# Designing a minibinder against a Paenibacillus response regulator

The binder covers a mostly helical surface of a response regulator transcription factor from Paenibacillus. A helix near the start of the target chain presents a strip of hydrophobic side chains, and later helices and a loop add a charged rim. The 93-residue minibinder meets this surface with its first and third helices.

Target sequence: MANYSTIVYENLYLIESLIEDLEQEILQEVSNGNSNKDIAAKLLMSQRTVEYNLTRIFEKLGVRSRVEAVVEARRLKLINFSDSM

Starting binder: EEETEEEKKKRKRYKKKFASFFEKLIKAYAKETGASADELLSAAKKAVEKAETTDDIIKLAGLSNRLTRAVLDGGSAEALLKILEDTERSVSQ

In silico complex, binder last:
């Protein structure tokens, strides 16, 4: 009812501008259901590096779990939806 | 620790953008619900003013999403204030 749509769009811009390209890739893989081990293998990095990036992502999104991160990423349109969904 | 001038400008630009964002969100929330904006605006200003580092800017980003989510989910003014105060405390860390 209030003009929240404009404000939500501004929030998207602010968050998106702070999300690094690598973090966006990791977030996409999390949304696909991949474990940290799978993500590490796919992106050619250590599991420790994946964990570090997830901590940064969670802080930027204001969440504390992978499930929450996916929910918020969808709300903020930071990830692509699967065609089969 | 030694920030470039460009990094300092970027950090200050984000602080201004988050301050403006919180003001808009809180005023819209107060208008929609009839709640007083005063405490919420004061808490948001405190959180932004305390932010001095890049990590603090990241915390403000998390705050912006948590607060927006709470507003959209129909959260009470008390719930919003708790989110703002929790973040302000963490920024001092």
């Amino acid at each position: 009812m209030a003009n929240y749509s404009t404000i939500v769009y501004e929030n998207l811009y602010l968050i998106e501008s702070l999300i690094e390209d690598l973090e966006q890739e990791i977030l996409q893989e999390v949304s696909n259901g991949n474990s940290n081990k799978d993500i590490a293998a796919k992106l050619l990095m250590s599991q420790r590096t994946v964990e570090y990036n997830l901590t940064r992502i969670f802080e930027k999104l204001g969440v504390r779990s992978r499930v929450e991160a996916v929910v918020e990423a969808r709300r903020l349109k930071l990830i692509n939806f699967s065609d089969s969904m | 620790e030694e920030e470039t001038e460009e990094e300092k400008k970027k950090r200050k630009r984000y602080k201004k953008k988050f301050a403006s964002f919180f003001e808009k969100l809180i005023k819209a929330y107060a208008k929609e619900t009839g709640a007083s904006a005063d405490e919420l605006l004061s808490a948001a200003k405190k959180a932004v003013e305390k932010a001095e580092t890049t990590d603090d800017i990241i915390k403000l980003a998390g705050l912006s999403n948590r607060l927006t989510r709470a507003v959209l989910d129909g959260g009470s003014a008390e719930a919003l204030l708790k989110i703002l105060e929790d973040t302000e405390r963490s920024v001092s860390q």

All structures and binding effects here are computed estimates, and none has been tested by experiment. Each round makes substitutions in the baseline, the best design so far, and is compared with it. Target residues are labelled as such, and all others belong to the binder.

## The ends of the hydrophobic strip

Round 1. Y14 lies against target S17 and L18 and hydrogen-bonds to S17, while T54 has no consistent contact. What do Y14M and T54M do together?

Result: A predicted gain, and both enter the baseline. M14 gives up the hydrogen bonds but stays against target L18, which M54 also grazes, and N65 now meets target I15. Flexible, nonpolar methionine may suit this leucine patch, though neither substitution can be credited alone.

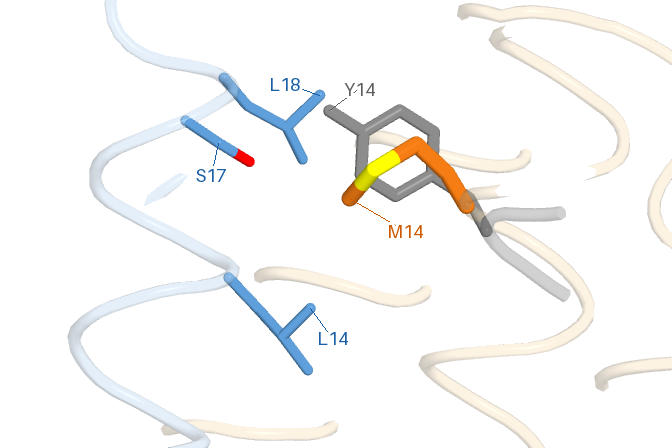
Y14M beside target L14, S17 and L18, with the old side chain gray, the new one orange and target residues blue. Here and below, any dashes link polar atoms that lie close in one sampled model; the text goes by what most predictions agree on, which may be fewer bonds.

Round 2. Y29 brushes target Y4, and T68 hydrogen-bonds to target N11. How does the design respond to Y29F and T68Y?

Result: Predicted affinity falls. F29 remains peripheral. Y68 reaches target Y4 and V8 but drops the N11 bond, and L72 loses V8. The ring may simply take over space that a neighbor already fills.

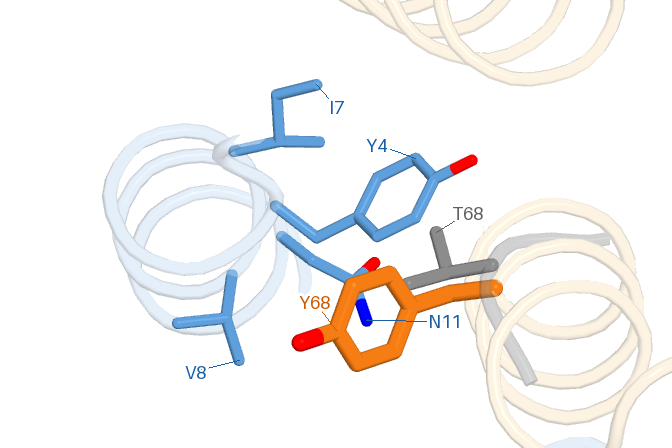
T68Y with target Y4, I7, V8 and N11.

Round 3. K10 grazes target S17, K24 touches target I7 and forms a salt bridge with target E10, and E32 skims the target's N-terminus. What follows from K10F, K24S and E32P?

Result: The design is predicted to bind more weakly. F10 finds target L18 and P32 brushes target Y4, but S24 is short and uncharged. Losing the salt bridge is one plausible cost.

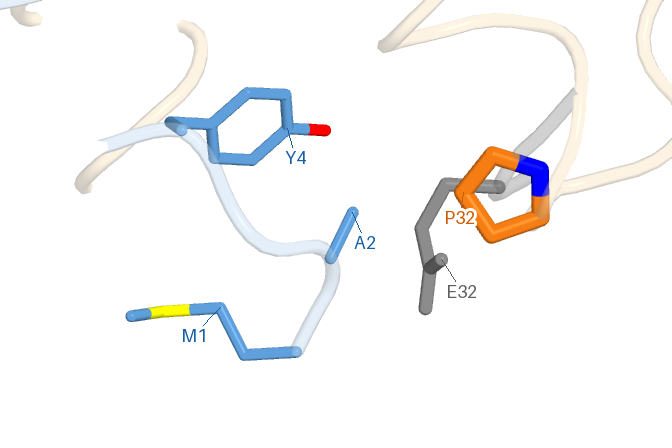
E32P near target M1, A2 and Y4.

## The center and the charged rim

Round 4. M14 rests on target L18, G62 lies lightly along target residues 59–62, and R69 is near the positive target R75. What is the effect of M14L, G62S and R69Y?

Result: A large predicted loss, with no reliable binding arrangement to inspect. Glycine lets backbones approach closely, so serine might crowd position 62, but any of the three could be responsible.

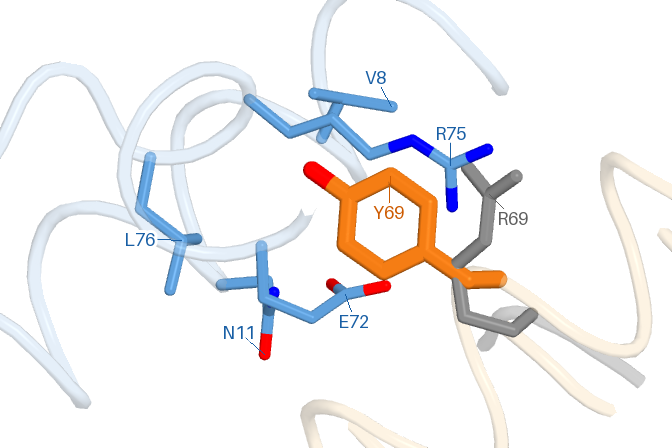
R69Y with target V8, N11, E72, R75 and L76.

Round 5. F21 sits among target I7, E10, N11 and L14, and L25 touches target I7. How do F21M and L25E fare?

Result: Predicted affinity decreases sharply. M21 retains only target I7 and L14, while E25 puts a charge against I7. Thinner coverage and a carboxylate on a nonpolar surface may both contribute.

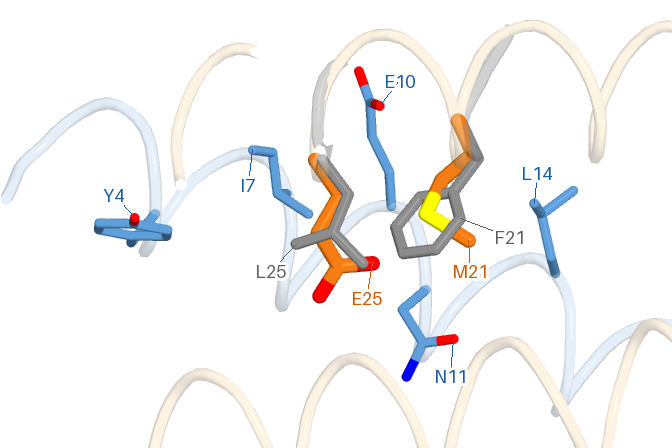
F21M and L25E with target Y4, I7, E10, N11 and L14.

Round 6. F18 covers target L14 and L18, D55 forms a salt bridge with target R56, and R69 neighbors target R75. What happens with F18Y, D55Q and R69Q?

Result: Predicted affinity falls steeply, and the binder cannot be placed with confidence. Removing the charge that pairs with target R56, or adding a hydroxyl beside the leucines, could matter, but the cause is unresolved.

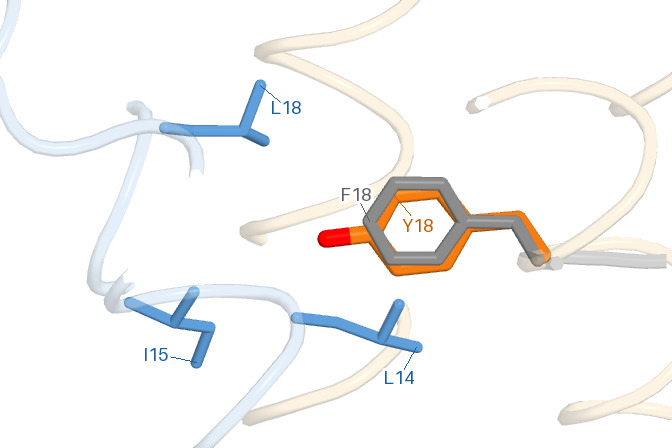
F18Y beside target L14, I15 and L18.

## Around target Y4 and I15

Round 7. V71 leans against target Y4. What does V71L change?

Result: Predicted affinity rises, and L71 joins the baseline. It keeps the Y4 contact, while T68 settles against target V8 and N11 and E32 hydrogen-bonds to target N3, although N65 leaves target I15. Leucine reaches farther than valine and favors helices, so it probably seats this end better.

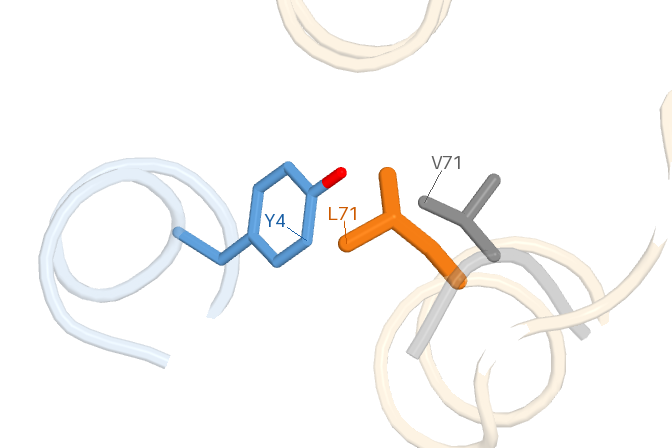
V71L beside target Y4.

Round 8. Y29 grazes target Y4, and A61 makes only light contact with target I15, L18 and K60. What comes of Y29H and A61I?

Result: The design is predicted to bind much more weakly. H29 stays marginal, I61 presses against those same target residues, and E32 loses its bond to target N3. The added contact does not explain the loss, though a branched side chain may strain a space that suits alanine.

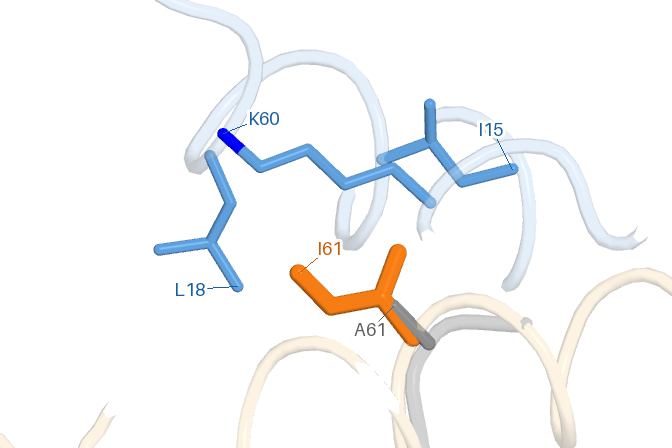
A61I among target I15, L18 and K60.

Round 9. A30 and S42 make no lasting contact, whereas E32 touches target Y4 and hydrogen-bonds to target N3. How do A30S, E32P and S42A affect binding?

Result: Predicted affinity increases, and all three are carried forward. P32 only brushes target Y4, A28 eases away from it, and S30 and A42 stay off the interface. N65 gains hydrogen bonds to target N11, suggesting an indirect adjustment. E32P also appears in round 3's predicted loss, so its own effect is unclear.

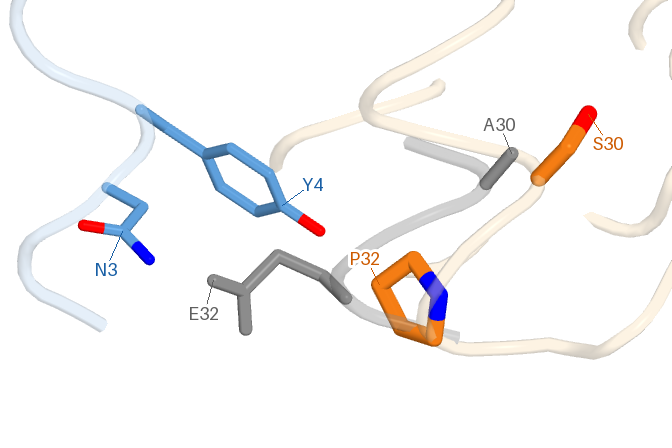
E32P and A30S near target N3 and Y4.

## The hydrophobic strip and target E72

Round 10. I57 touches target L18, R69 now forms a salt bridge with target E72, and L72 covers target Y4 and V8. What do I57A, R69E and L72A do?

Result: A large predicted loss, leaving no trustworthy model of the complex. Trimming nonpolar side chains at both ends of the strip while reversing a paired charge probably removes too much support.

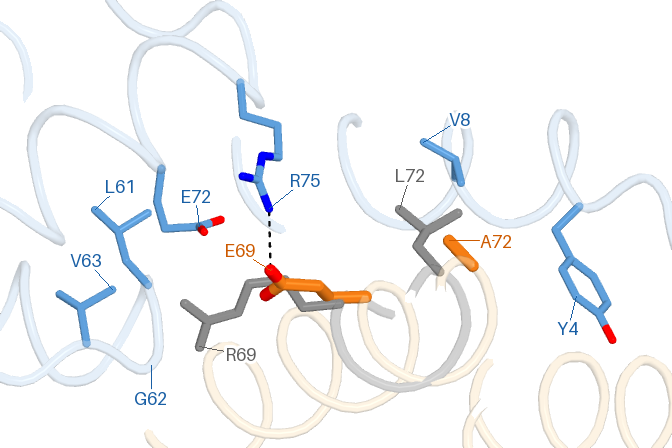
R69E and L72A with target Y4, V8, L61, G62, V63, E72 and R75.

Round 11. F18 and F21 flank target L14, and D55 pairs with target R56. What is the outcome of F18Y, F21Y and D55E?

Result: Predicted affinity decreases. Y18 keeps its contacts, but Y21 shifts from target L14 toward V8. E55 preserves the salt bridge while approaching the negative target E59. Either the shift or the repulsion could be costly.

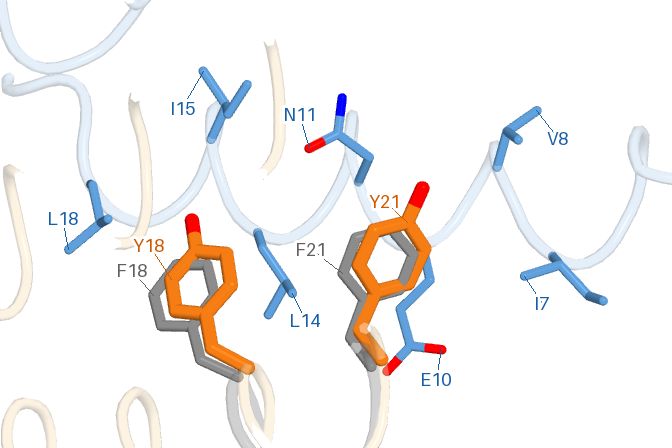
F21Y and F18Y with target I7, V8, E10, N11, L14, I15 and L18.

Round 12. L25 rests against target I7. How does L25P compare?

Result: Predicted affinity is essentially unchanged, and the baseline keeps leucine. P25 still touches target I7, and K24 adds contact with target E10. Proline usually disrupts helices, but here a nonpolar contact may be enough.

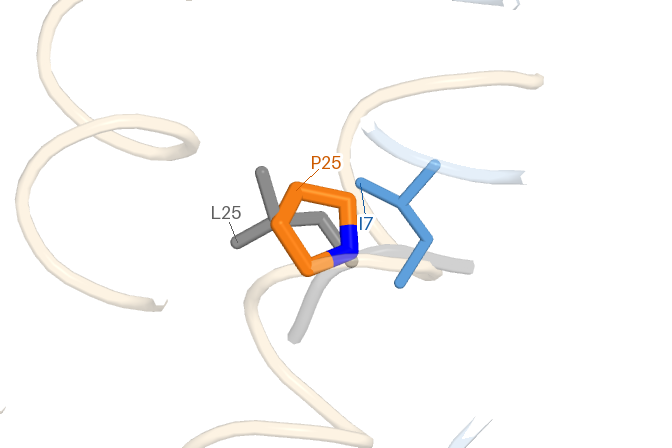
L25P beside target I7.

Round 13. R69 lies against target E72 in a salt bridge. What does R69Y do on its own?

Result: The design is predicted to bind more weakly. Y69 lies against target R75 instead, and that contact apparently cannot replace the charge pair.

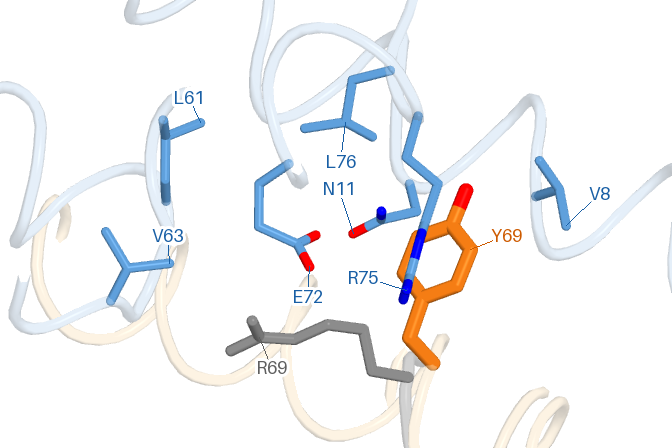
R69Y with target V8, N11, L61, V63, E72, R75 and L76.

## Around target E10, N11 and the rim

Round 14. K17 touches target L14, F21 spans target I7, E10, N11 and L14, and L71 meets target Y4. What follows from K17R, F21Q and L71F?

Result: Predicted affinity holds about level, so the baseline stands. R17 hydrogen-bonds to target Y13 and takes over the salt bridge to target E10 from K24. Q21 bonds to the backbone of target I7 and still touches L14, while F71 covers target Y4 and I7. These new contacts may offset the missing ring at 21.

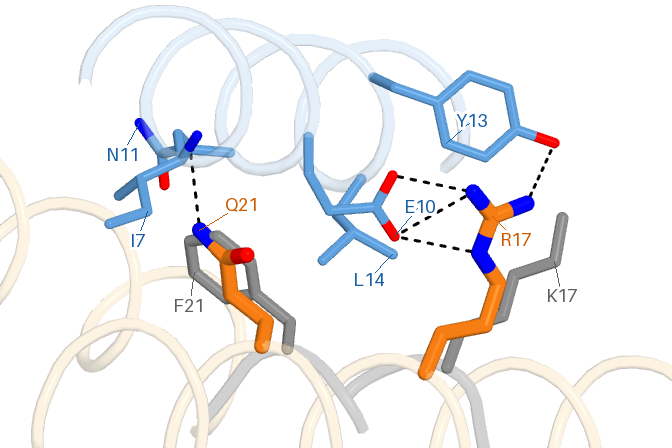
F21Q and K17R with target I7, E10, N11, Y13 and L14.

Round 15. M14 covers target L14 and L18, N65 hydrogen-bonds to target N11, L61 and E72, and T68 touches target V8 and N11. How do M14Y, N65R and T68S fare?

Result: A predicted loss. Y14 regains its bonds to target S17. R65 pairs with target E72 but approaches target R75 and loses the L61 bond. S68 only grazes target N11, and F21 slips off target E10 and L14. The new polar contacts seem not to repay a looser central fit.

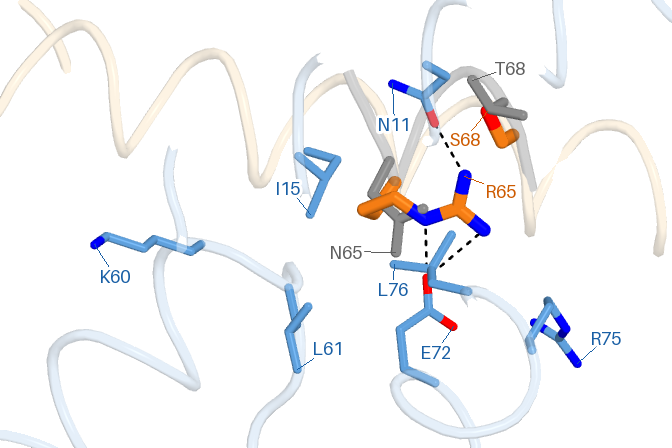
N65R and T68S with target N11, I15, K60, L61, E72, R75 and L76.

Round 16. K17 lies on target L14, and R69 pairs with target E72. What happens with K17Y and R69E?

Result: Predicted affinity falls sharply. Y17 keeps the L14 contact. E69 forms a salt bridge with target R75 but sits near the negative target E72. Repulsion there is a likely contributor, though K17Y may share the cost.

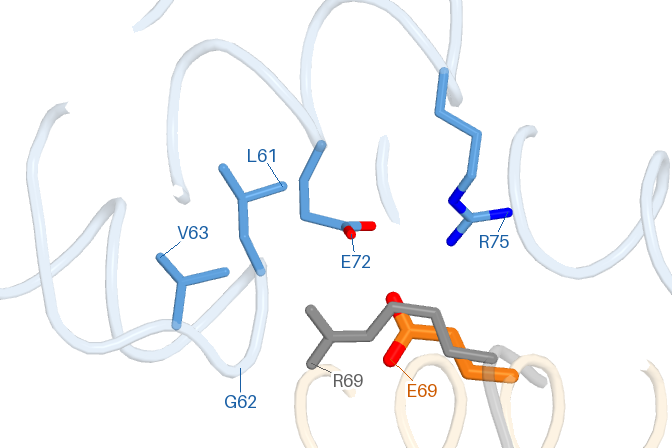
R69E with target L61, G62, V63, E72 and R75.

Round 17. R66 touches target G62 near the positive target R64, and R69 pairs with target E72. What is the effect of R66Q with R69Y?

Result: A large predicted loss. Y69 again moves to target R75, while Q66 hydrogen-bonds to the backbone of target G62. The drop exceeds that of R69Y alone, implicating R66Q in this combination, although its contacts do not show why.

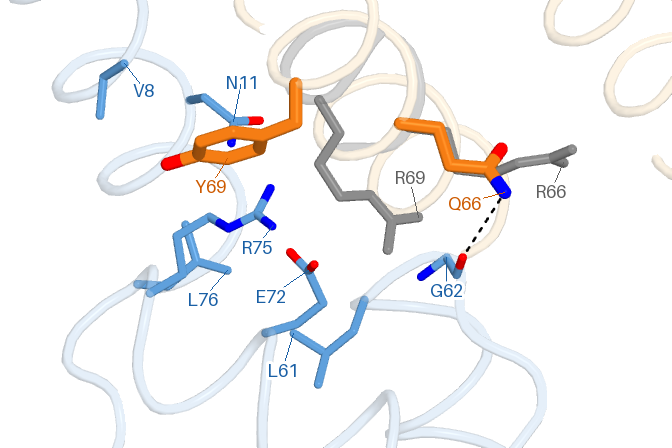
R69Y and R66Q with target V8, N11, L61, G62, E72, R75 and L76.

Round 18. K17 touches target L14, A28 grazes target Y4, and L71 rests on that same ring. What do K17F, A28I and L71D do?

Result: The design is predicted to bind far more weakly. F17 meets target E10 and L14, and I28 reaches target Y4, but D71 loses steady contact. F18 also leaves target L18, and F21 leaves target L14. Aspartate probably suits the aromatic patch poorly, and the bulkier substitutions may displace their neighbors.

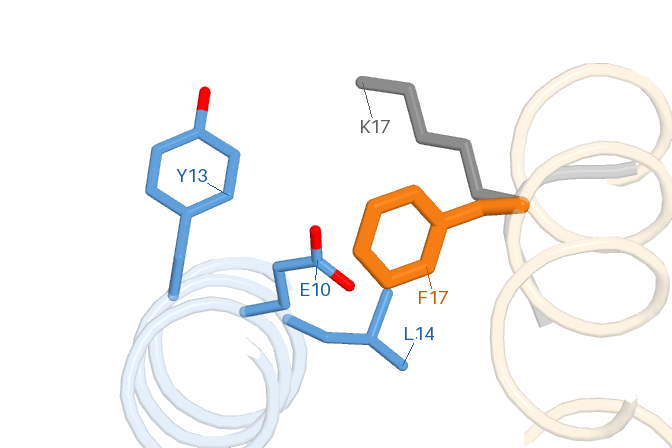
K17F beside target E10, Y13 and L14.

## What this target wants

The best design is the baseline from round 9, carrying Y14M, A30S, E32P, S42A, T54M and V71L. It has a confidently modelled interface and is predicted to bind far more tightly than the starting binder.

Final binder: EEETEEEKKKRKRMKKKFASFFEKLIKAYSKPTGASADELLAAAKKAVEKAETMDDIIKLAGLSNRLTRALLDGGSAEALLKILEDTERSVSQ

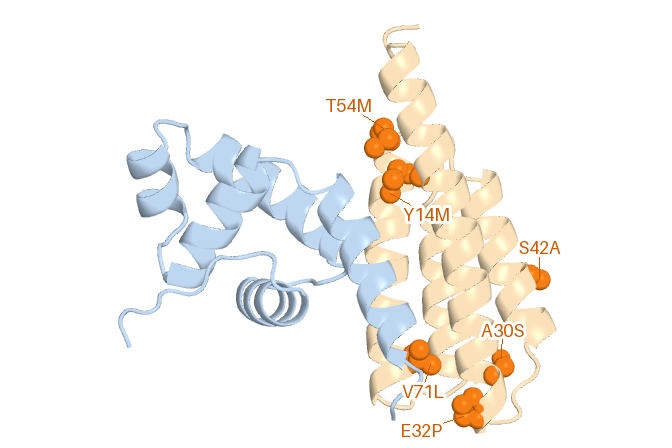
The final complex, with the target pale blue, the binder pale orange and side chains that differ from the start as orange spheres.

The predictions favor nonpolar coverage of the target's hydrophobic strip. M14, F18 and I57 cover the patch around target L14 and L18, F21 and L25 meet target I7, and L71 and L72 cover target Y4. Leucine at 71 is the only predicted gain traced to a single substitution. Position 25 tolerates proline, and 21 accepts glutamine alongside other changes.

In the center, the favored design keeps small residues at 61 and 62, with S64, N65 and T68 around target N11. At the edges it pairs K24 with target E10, D55 with target R56 and R69 with target E72. Arginine at 69 has the clearest support, and R66 appears worth keeping too.

The predictions disfavor tyrosine at 69 and, less certainly because these come in combinations, acidic residues at 25, 69 or 71, extra bulk at 61, 62 or 68, and alanine at 57 or 72. Added contacts alone are a poor guide: the predictions favor side chains that fit without displacing their neighbors.